Designing a minibinder against a DUF1310 family protein from Streptococcus iniae

The surface covered by this binder is the exposed edge of a beta strand near the C-terminus of the target, a DUF1310 family protein from Streptococcus iniae, along with a nearby patch of helix. The strand offers backbone groups for hydrogen bonding and a largely hydrophobic run of side chains. No experimental measurements are used here, so every structure and every effect on binding is a computational prediction.

The target, possibly one domain of the full protein: MLIAVGIVIGGHKLQEKREYDQMVEIVESKEAKLVFEKTIFNIEPKAFKDGAIIQKYEINKDSIKQNPMGGINVTLIINNDKTLKIYSLLNRESDGKLVEILSIILCK

The starting binder, 64 residues long: SPDEIRMNRYLGKMSEERYRRKADRIHESLRKIMDNQGYEPAAEPAYKPDDGYFNLHFRRKPAQ

Backbone model:
């Protein structure tokens, strides 16, 4: 009995890791990079250039998770500054193209 | 708590009339939620019906 329970628990944890790894692959893809950059350029058209406020962003990998309503939730940290965050919901359109359904930009 | 909150929302492609009606409904609902959280509009909504996006900008209310 205990051995069977251990096998079931181990199987669920392995599936969760596979699902997480798949989401990370999408979020770290070149396609996702273009989506995130579109959001950032909407905030600051000259982003990443000399003198701009936004100089870089990083994906918070620990934030990557499935949205219960579909798509992938992920948080971006701007300028290595935990007070500058973008919460993003990524999903695919019917043609397979990745889009950002919603982004919420927090600034302190 | 942040000093400013911006939202970029994809509504999809539709007629400008349907787009504006949907955007205004979302804005009014969200404005009430944000007001209860201590935030007020910082700008007029940015309507982008051609690409199906909608932007909102809120700021922390002044003290008291």
């Amino acid at each position: 009995m205990l051995i069977a329970v251990g096998i079931v628990i181990g199987g669920h944890k392995l599936q969760e890791k596979r699902e997480y790894d798949q989401m990370v692959e999408i979020v770290e893809s070149k396609e996702a990079k273009l989506v995130f950059e579109k959001t950032i350029f909407n905030i600051e058209p000259k982003a990443f250039k000399d003198g701009a406020i936004i100089q870089k962003y990083e994906i918070n990998k620990d934030s990557i998770k499935q949205n219960p309503m579909g798509g992938i939730n992920v948080t971006l940290i701007i300028n290595n500054d935990k007070t500058l965050k973008i919460y993003s919901l990524l999903n695919r359109e019917s043609d397979g193209k990745l889009v950002e359904i919603l982004s919420i930009i927090l600034c302190k | 708590s942040p000093d400013e909150i911006r939202m970029n929302r994809y509504l999809g492609k539709m007629s400008e009339e349907r787009y504006r009606r949907k955007a205004d409904r979302i804005h009014e609902s969200l404005r009430k939620i944000m007001d209860n959280q201590g935030y007020e509009p910082a700008a007029e909504p940015a309507y982008k019906p051609d690409d199906g996006y909608f932007n909102l900008h809120f700021r922390r209310k002044p003290a008291q």

The binder lays its first strand antiparallel to the target's, pairing backbones with the target's Ile101, Ser103, Ile105 and Cys107. Each mutant is built from the template, meaning the best design so far, and is compared with it.

The first mutant is Pro2Met + Asp3Gln + Glu4Arg + Arg6Tyr. In the template, Pro2 rests on the target's Leu106, Asp3 and Glu4 pair with the backbone of Cys107, Asp3 also touches Lys108, and Arg6 pairs with and lies against Ile105. The predicted verdict on binding is unfavorable. The mutant cannot be placed reliably on the target, so there are no new contacts to read. Losing two acidic side chains near the target's Lys108 might matter, but no single swap can be blamed.

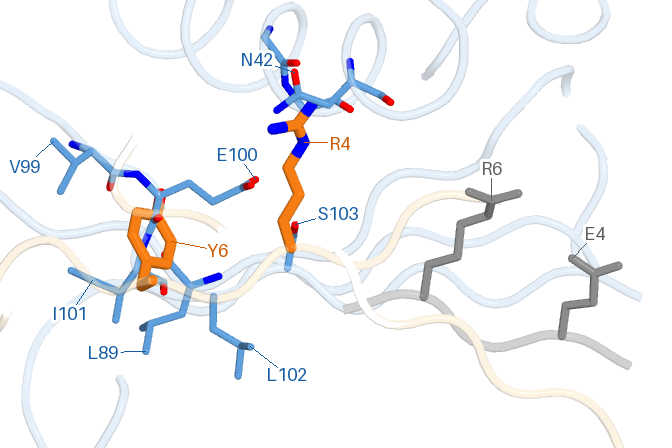
Arg6Tyr and Glu4Arg are laid onto the template's pose, with old side chains gray, new ones orange and target residues blue, including Lys38, Thr39, Asn42 and Val99 to Ser103. The close-ups each come from a single predicted structure, whose polar contacts are dashed; the text follows the consensus of the predictions, so the two can differ.

In Glu4Ala + Met7Glu + Asn8Arg + Arg9Pro, the original Glu4 and Asn8 pair with the target's Cys107 and Ser103, Met7 grazes Ser103 and Ile104, and Arg9 lies on Leu102. The computed outcome is a decline in binding, and no dependable pose emerges. Proline lacks an amide hydrogen and fits poorly within a strand, which makes it a plausible suspect, though its effect is not isolated.

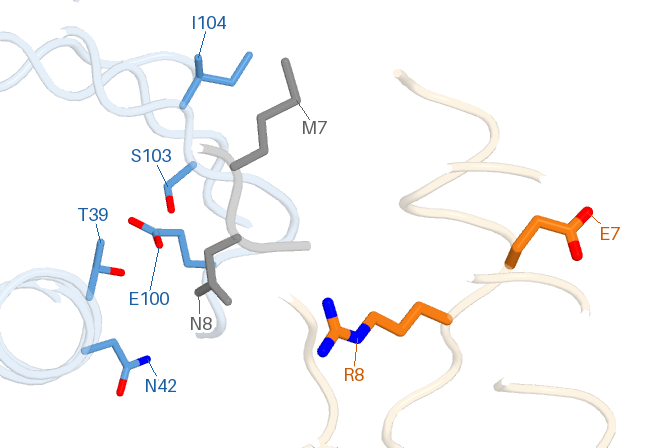
Asn8Arg and Met7Glu are overlaid on the template's pose, with the target's Thr39, Asn42, Ser103 and Ile104.

Arg6Thr + Asn8Phe + Arg9Tyr + Tyr10Phe alters the residues facing the target's Ile105, Ser103, Leu102 and Ile101. The original Tyr10 also touches the target's Glu93 and hydrogen bonds to it. The predicted result is a loss relative to the template, with the binder's placement uncertain. Phenylalanine has no hydroxyl to offer Glu93, and a ring may be awkward at position 8, but these possibilities cannot be separated.

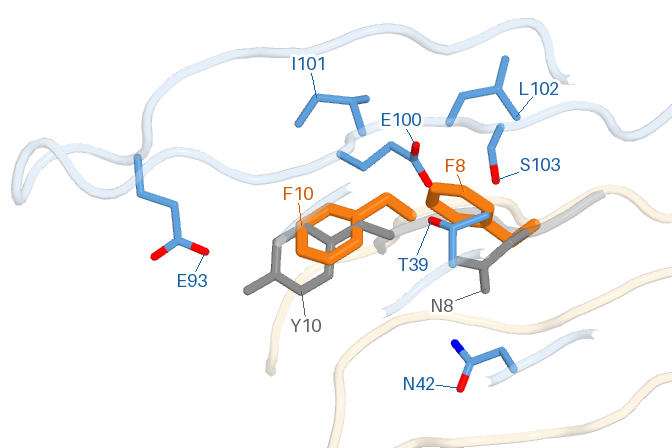
Asn8Phe and Tyr10Phe appear on the template's pose, with the target's Thr39, Asn42, Glu93, Ile101 and Ser103.

Pro2Ala changes only the binder's loop residue that rests on the target's Leu106. Predicted affinity is roughly maintained. Alanine touches the same leucine, suggesting that this contact does not depend on the proline ring. The template stays as it is.

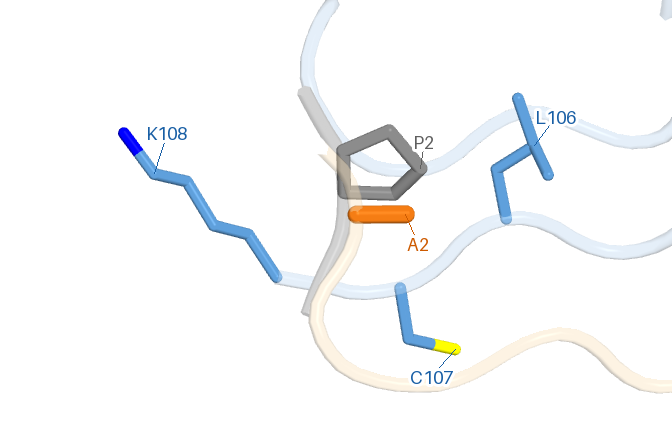
Pro2Ala is shown with the target's Leu106, Cys107 and Lys108.

Glu4Lys reverses the charge of a binder residue whose contact is a backbone hydrogen bond with the target's Cys107. This likely makes a looser binder than the template, and the model settles on no trustworthy complex. Lysine has the same backbone groups, so that bond alone does not explain the result. Positive charge may be unwelcome beside a strand that ends in the target's Lys108.

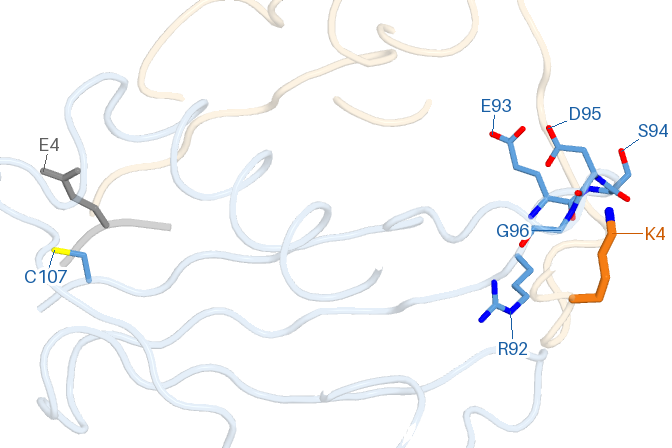
Glu4Lys is superimposed on the template's pose, with the target's Arg92 to Gly96 and Cys107.

Pro2Arg + Arg6Val replaces the binder side chains lying on the target's Leu106 and Ile105. The pair makes predicted binding weaker and leaves the docking in doubt. Valine generally suits strands, whereas the new arginine brings positive charge toward the target's lysine-bearing end, but neither swap is tested alone.

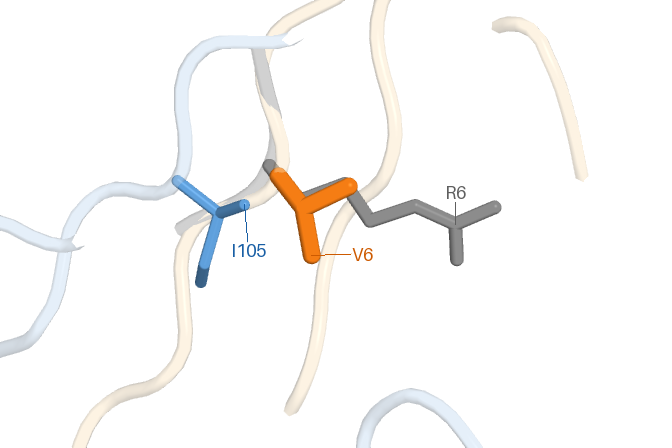
Arg6Val is shown with the target's Ile105.

Tyr53Asp lies in the binder's fourth strand, where the tyrosine leans on Lys38 of the target's helix. Here the modelled verdict is unfavorable, with no reliable pose. Aspartate might seem a natural partner for lysine, but it is short and cannot cover the lysine's hydrocarbon stem as a ring can. The tyrosine may also support the binder's own sheet.

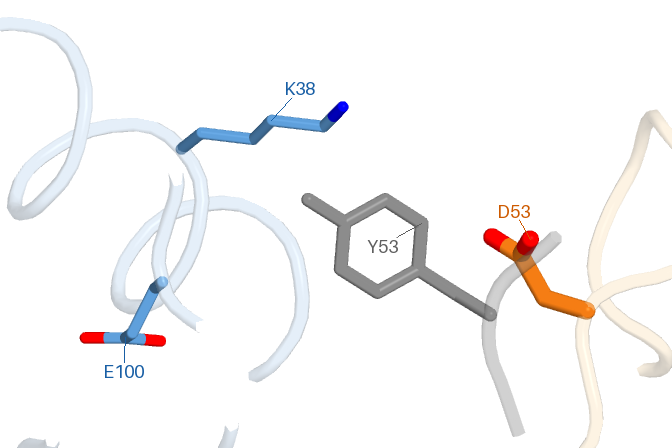
Tyr53Asp is laid onto the template's pose, with the target's Lys38 and Glu100.

Tyr10Trp enlarges the binder ring that touches the target's Glu93 and Ile101, hydrogen bonding to the former and pairing backbones with the latter. The predicted outcome is essentially no change in binding. Tryptophan, which also carries a hydrogen bond donor, keeps these interactions and reaches the target's Val99. Elsewhere, the binder's Arg6 gains contact with the target's Ile43, and its Tyr53 touches Glu100 and bonds to that residue's backbone, while its Arg9 loses Leu102. The gains and the loss may offset each other, and the template keeps tyrosine.

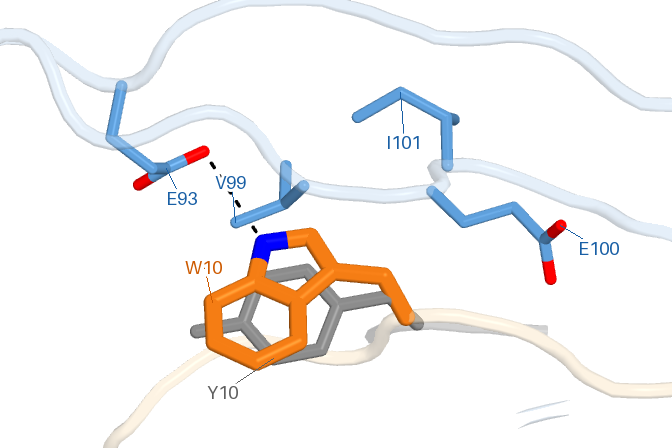
Tyr10Trp is shown with the target's Glu93, Val99, Glu100 and Ile101.

Pro2Trp returns to the binder's loop position, where proline touches only the target's Leu106. The computed result is a gain over the template. Tryptophan retains Leu106 and spreads across the target's Thr83, Cys107 and Lys108. Since alanine makes no difference here, the benefit probably comes from a broad ring covering surface that small side chains cannot reach. This mutant becomes the template.

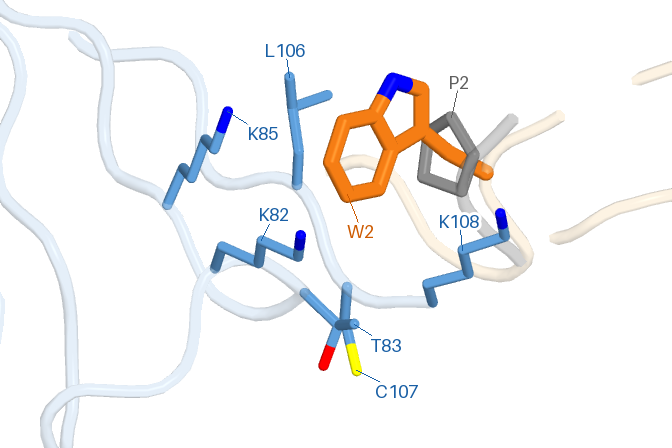
Pro2Trp is shown with the target's Lys82, Thr83, Lys85 and Leu106 to Lys108.

Ile5Tyr replaces a branched side chain in the binder's first strand that also sits on the target's Leu106. Predicted affinity falls sharply, and the complex can no longer be modelled with confidence. Isoleucine favors strands and fits compactly against leucine, so the longer, polar-tipped tyrosine may simply not fit. An aromatic ring that suits the end of the interface need not suit a place within it.

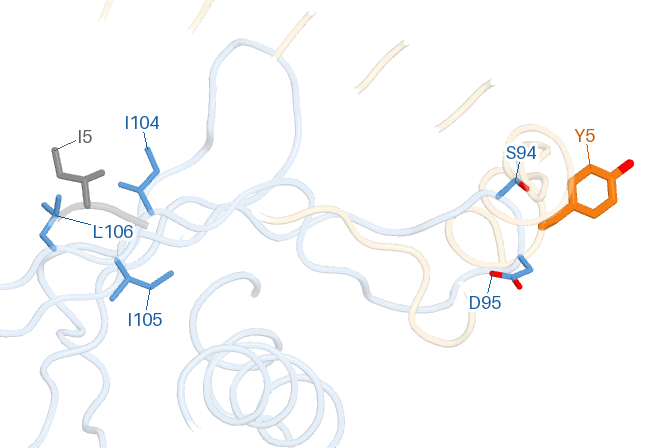
Ile5Tyr is overlaid on the template's pose, with the target's Ser94, Asp95 and Ile104 to Leu106.

The next mutant is Trp2Gln + Arg6Val + Arg9Ile + Tyr10Leu. In the current template, Trp2 covers the target's Thr83 and Leu106 to Lys108, Arg6 touches Ile43 and Ile105, Arg9 lies on Leu102, and Tyr10 meets Glu93, Val99 and Ile101. The combination likely gives a looser binder. The backbone pairing at positions 6 and 10 survives, but Gln2 reaches only Leu106, Val6 loses Ile43, Ile9 merely brushes Ile101 and Leu102, and Leu10 gives up Glu93 and its hydrogen bond. The decline may be shared among these losses, suggesting that strand pairing needs side-chain support.

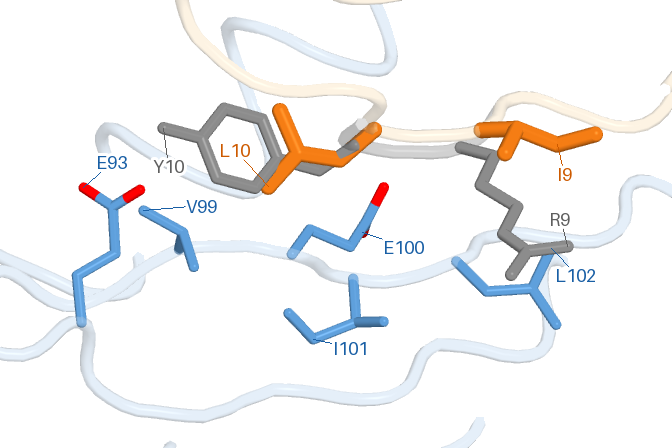
Tyr10Leu and Arg9Ile are shown with the target's Glu93 and Val99 to Leu102.

Glu4Arg, this time alone, changes the binder residue paired with the backbone of the target's Cys107. It makes predicted binding much weaker, with no credible pose. Together with the lysine result, this supports the inference that position 4 dislikes positive charge, although loss of the acid could also contribute.

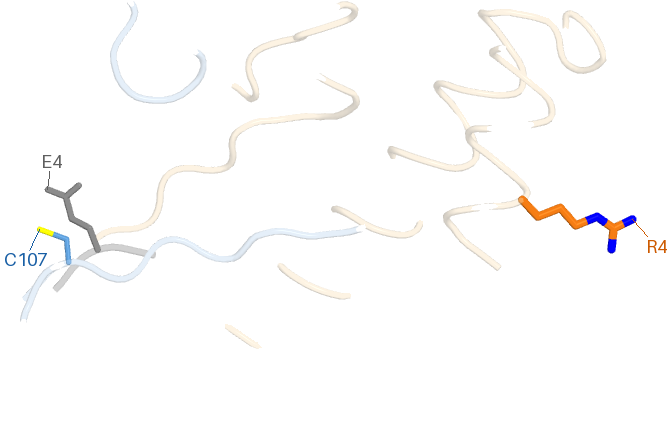
Glu4Arg appears on the template's pose, with the target's Cys107.

Asn8Leu replaces a binder residue that pairs with the target's Ser103 and, in this template, hydrogen bonds to Thr39 on the helix. The predicted verdict is strongly unfavorable, and the binder's position becomes uncertain. Leucine is similar in size but has no side-chain hydrogen bonding groups. A small polar residue probably suits this polar spot, which would also fit the earlier mutants carrying bulky arginine or phenylalanine here.

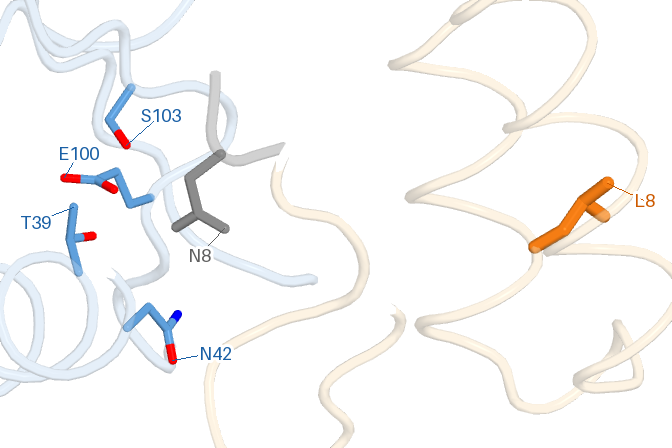
Asn8Leu is superimposed on the template's pose, with the target's Thr39, Asn42, Glu100 and Ser103.

Glu4Gln + Arg9Trp changes the binder residues that pair with the target's Cys107 and lie on its Leu102. The computed outcome is an improvement in binding. Both contacts persist, and the binder's Tyr53 gains a hydrogen bond to the target's Lys38. Tryptophan may cover the leucine better than arginine does, though credit cannot be assigned to either swap. Neutral glutamine is accommodated in this pairing, so an acid seems unnecessary at position 4. Both swaps join the template.

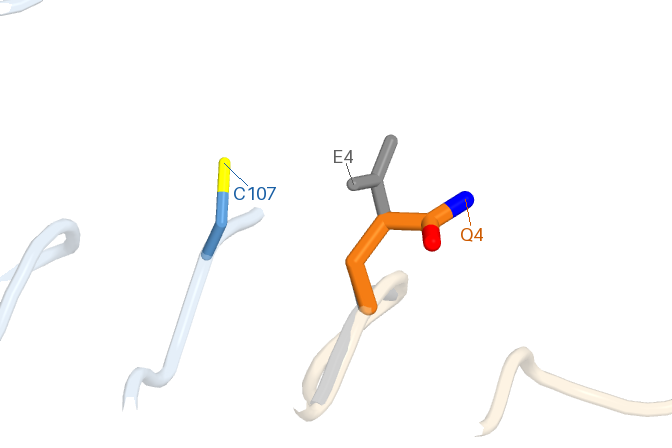
Glu4Gln is shown with the target's Cys107.

Glu16Lys reverses a charge in the binder's helix, at a residue with no persistent target contact. The predicted result is a loss relative to the template. Lysine makes no lasting contact either, so the contacts do not explain it. An effect on the binder's fold or overall charge is possible.

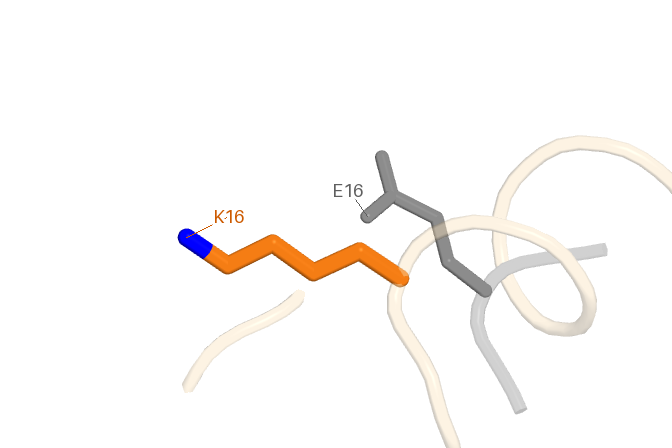
Glu16Lys is shown, with no target residue close enough to be drawn.

Lys48Gly removes a side chain from the binder's third strand that likewise has no consistent contact with the target. Predicted affinity drops steeply, and no reliable complex is obtained. Glycine is flexible and a poor strand former, so it may loosen the sheet that presents the binding edge.

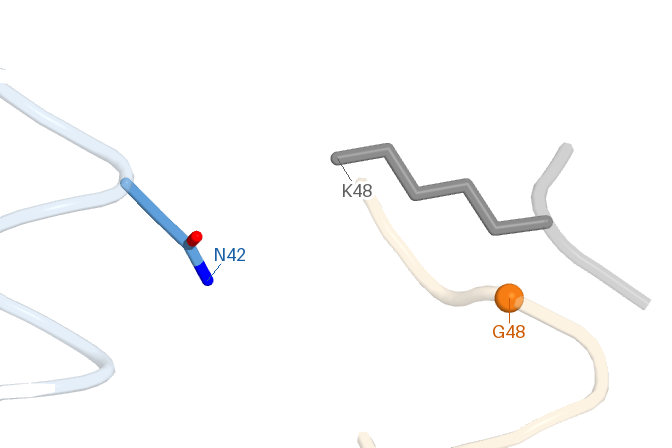
Lys48Gly is laid onto the template's pose, with the target's Asn42.

In Arg6Ile + Met7Phe + Lys22Arg + Ile33Ala, the template's Arg6 pairs with and touches the target's Ile105, Met7 lies on Ile104, and the two binder helix residues make no regular target contact. The combination likely makes a tighter binder. Ile6 and Phe7 keep the same partners, while Arg22 and Ala33 remain out of contact. The binder's Asn8 gains a further hydrogen bond to the target's Ser103, and its Tyr53 loses the one to Lys38. Hydrophobic, strand-favoring side chains plausibly suit the two target isoleucines, but the gain belongs to the set, and all four swaps are kept.

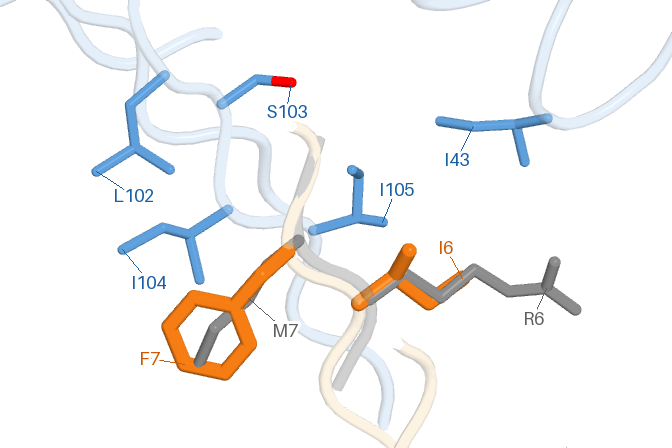
Arg6Ile and Met7Phe are shown with the target's Ile43 and Leu102 to Ile105.

That mutant is the best design overall, carrying Pro2Trp + Glu4Gln + Arg6Ile + Met7Phe + Arg9Trp + Lys22Arg + Ile33Ala. It is predicted to bind far better than the starting design, with a confidently modelled interface in which Trp2 also reaches the target's Lys85.

Its sequence is: SWDQIIFNWYLGKMSEERYRRRADRIHESLRKAMDNQGYEPAAEPAYKPDDGYFNLHFRRKPAQ

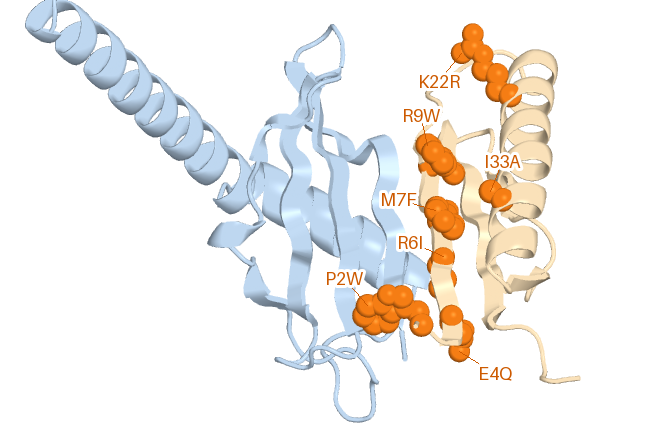
The whole final complex is shown with the target pale blue, the binder pale orange and the side chains that differ from the start as orange spheres.

For this target, the predictions favor a binder strand whose residues 3, 4, 6, 8 and 10 pair with the backbone from the target's Cys107 to Ile101. They favor a large aromatic ring at binder position 2 to cover the strand's end, and compact isoleucine at 5 against the target's Leu106. Hydrophobic side chains at 6, 7 and 9 appear to suit the target's Ile105, Ile104 and Leu102, although that evidence comes from combined swaps. Polar chemistry is favored in between and alongside: glutamine or glutamate at 4, asparagine at 8 by the target's Ser103 and Thr39, and a ring that can donate a hydrogen bond at 10 by its Glu93, with the binder's Tyr53 kept against Lys38. The predictions argue against positive charge at binder position 4, tyrosine at 5, leucine at 8 and aspartate at 53, and, away from the interface, against lysine at 16 and glycine at 48.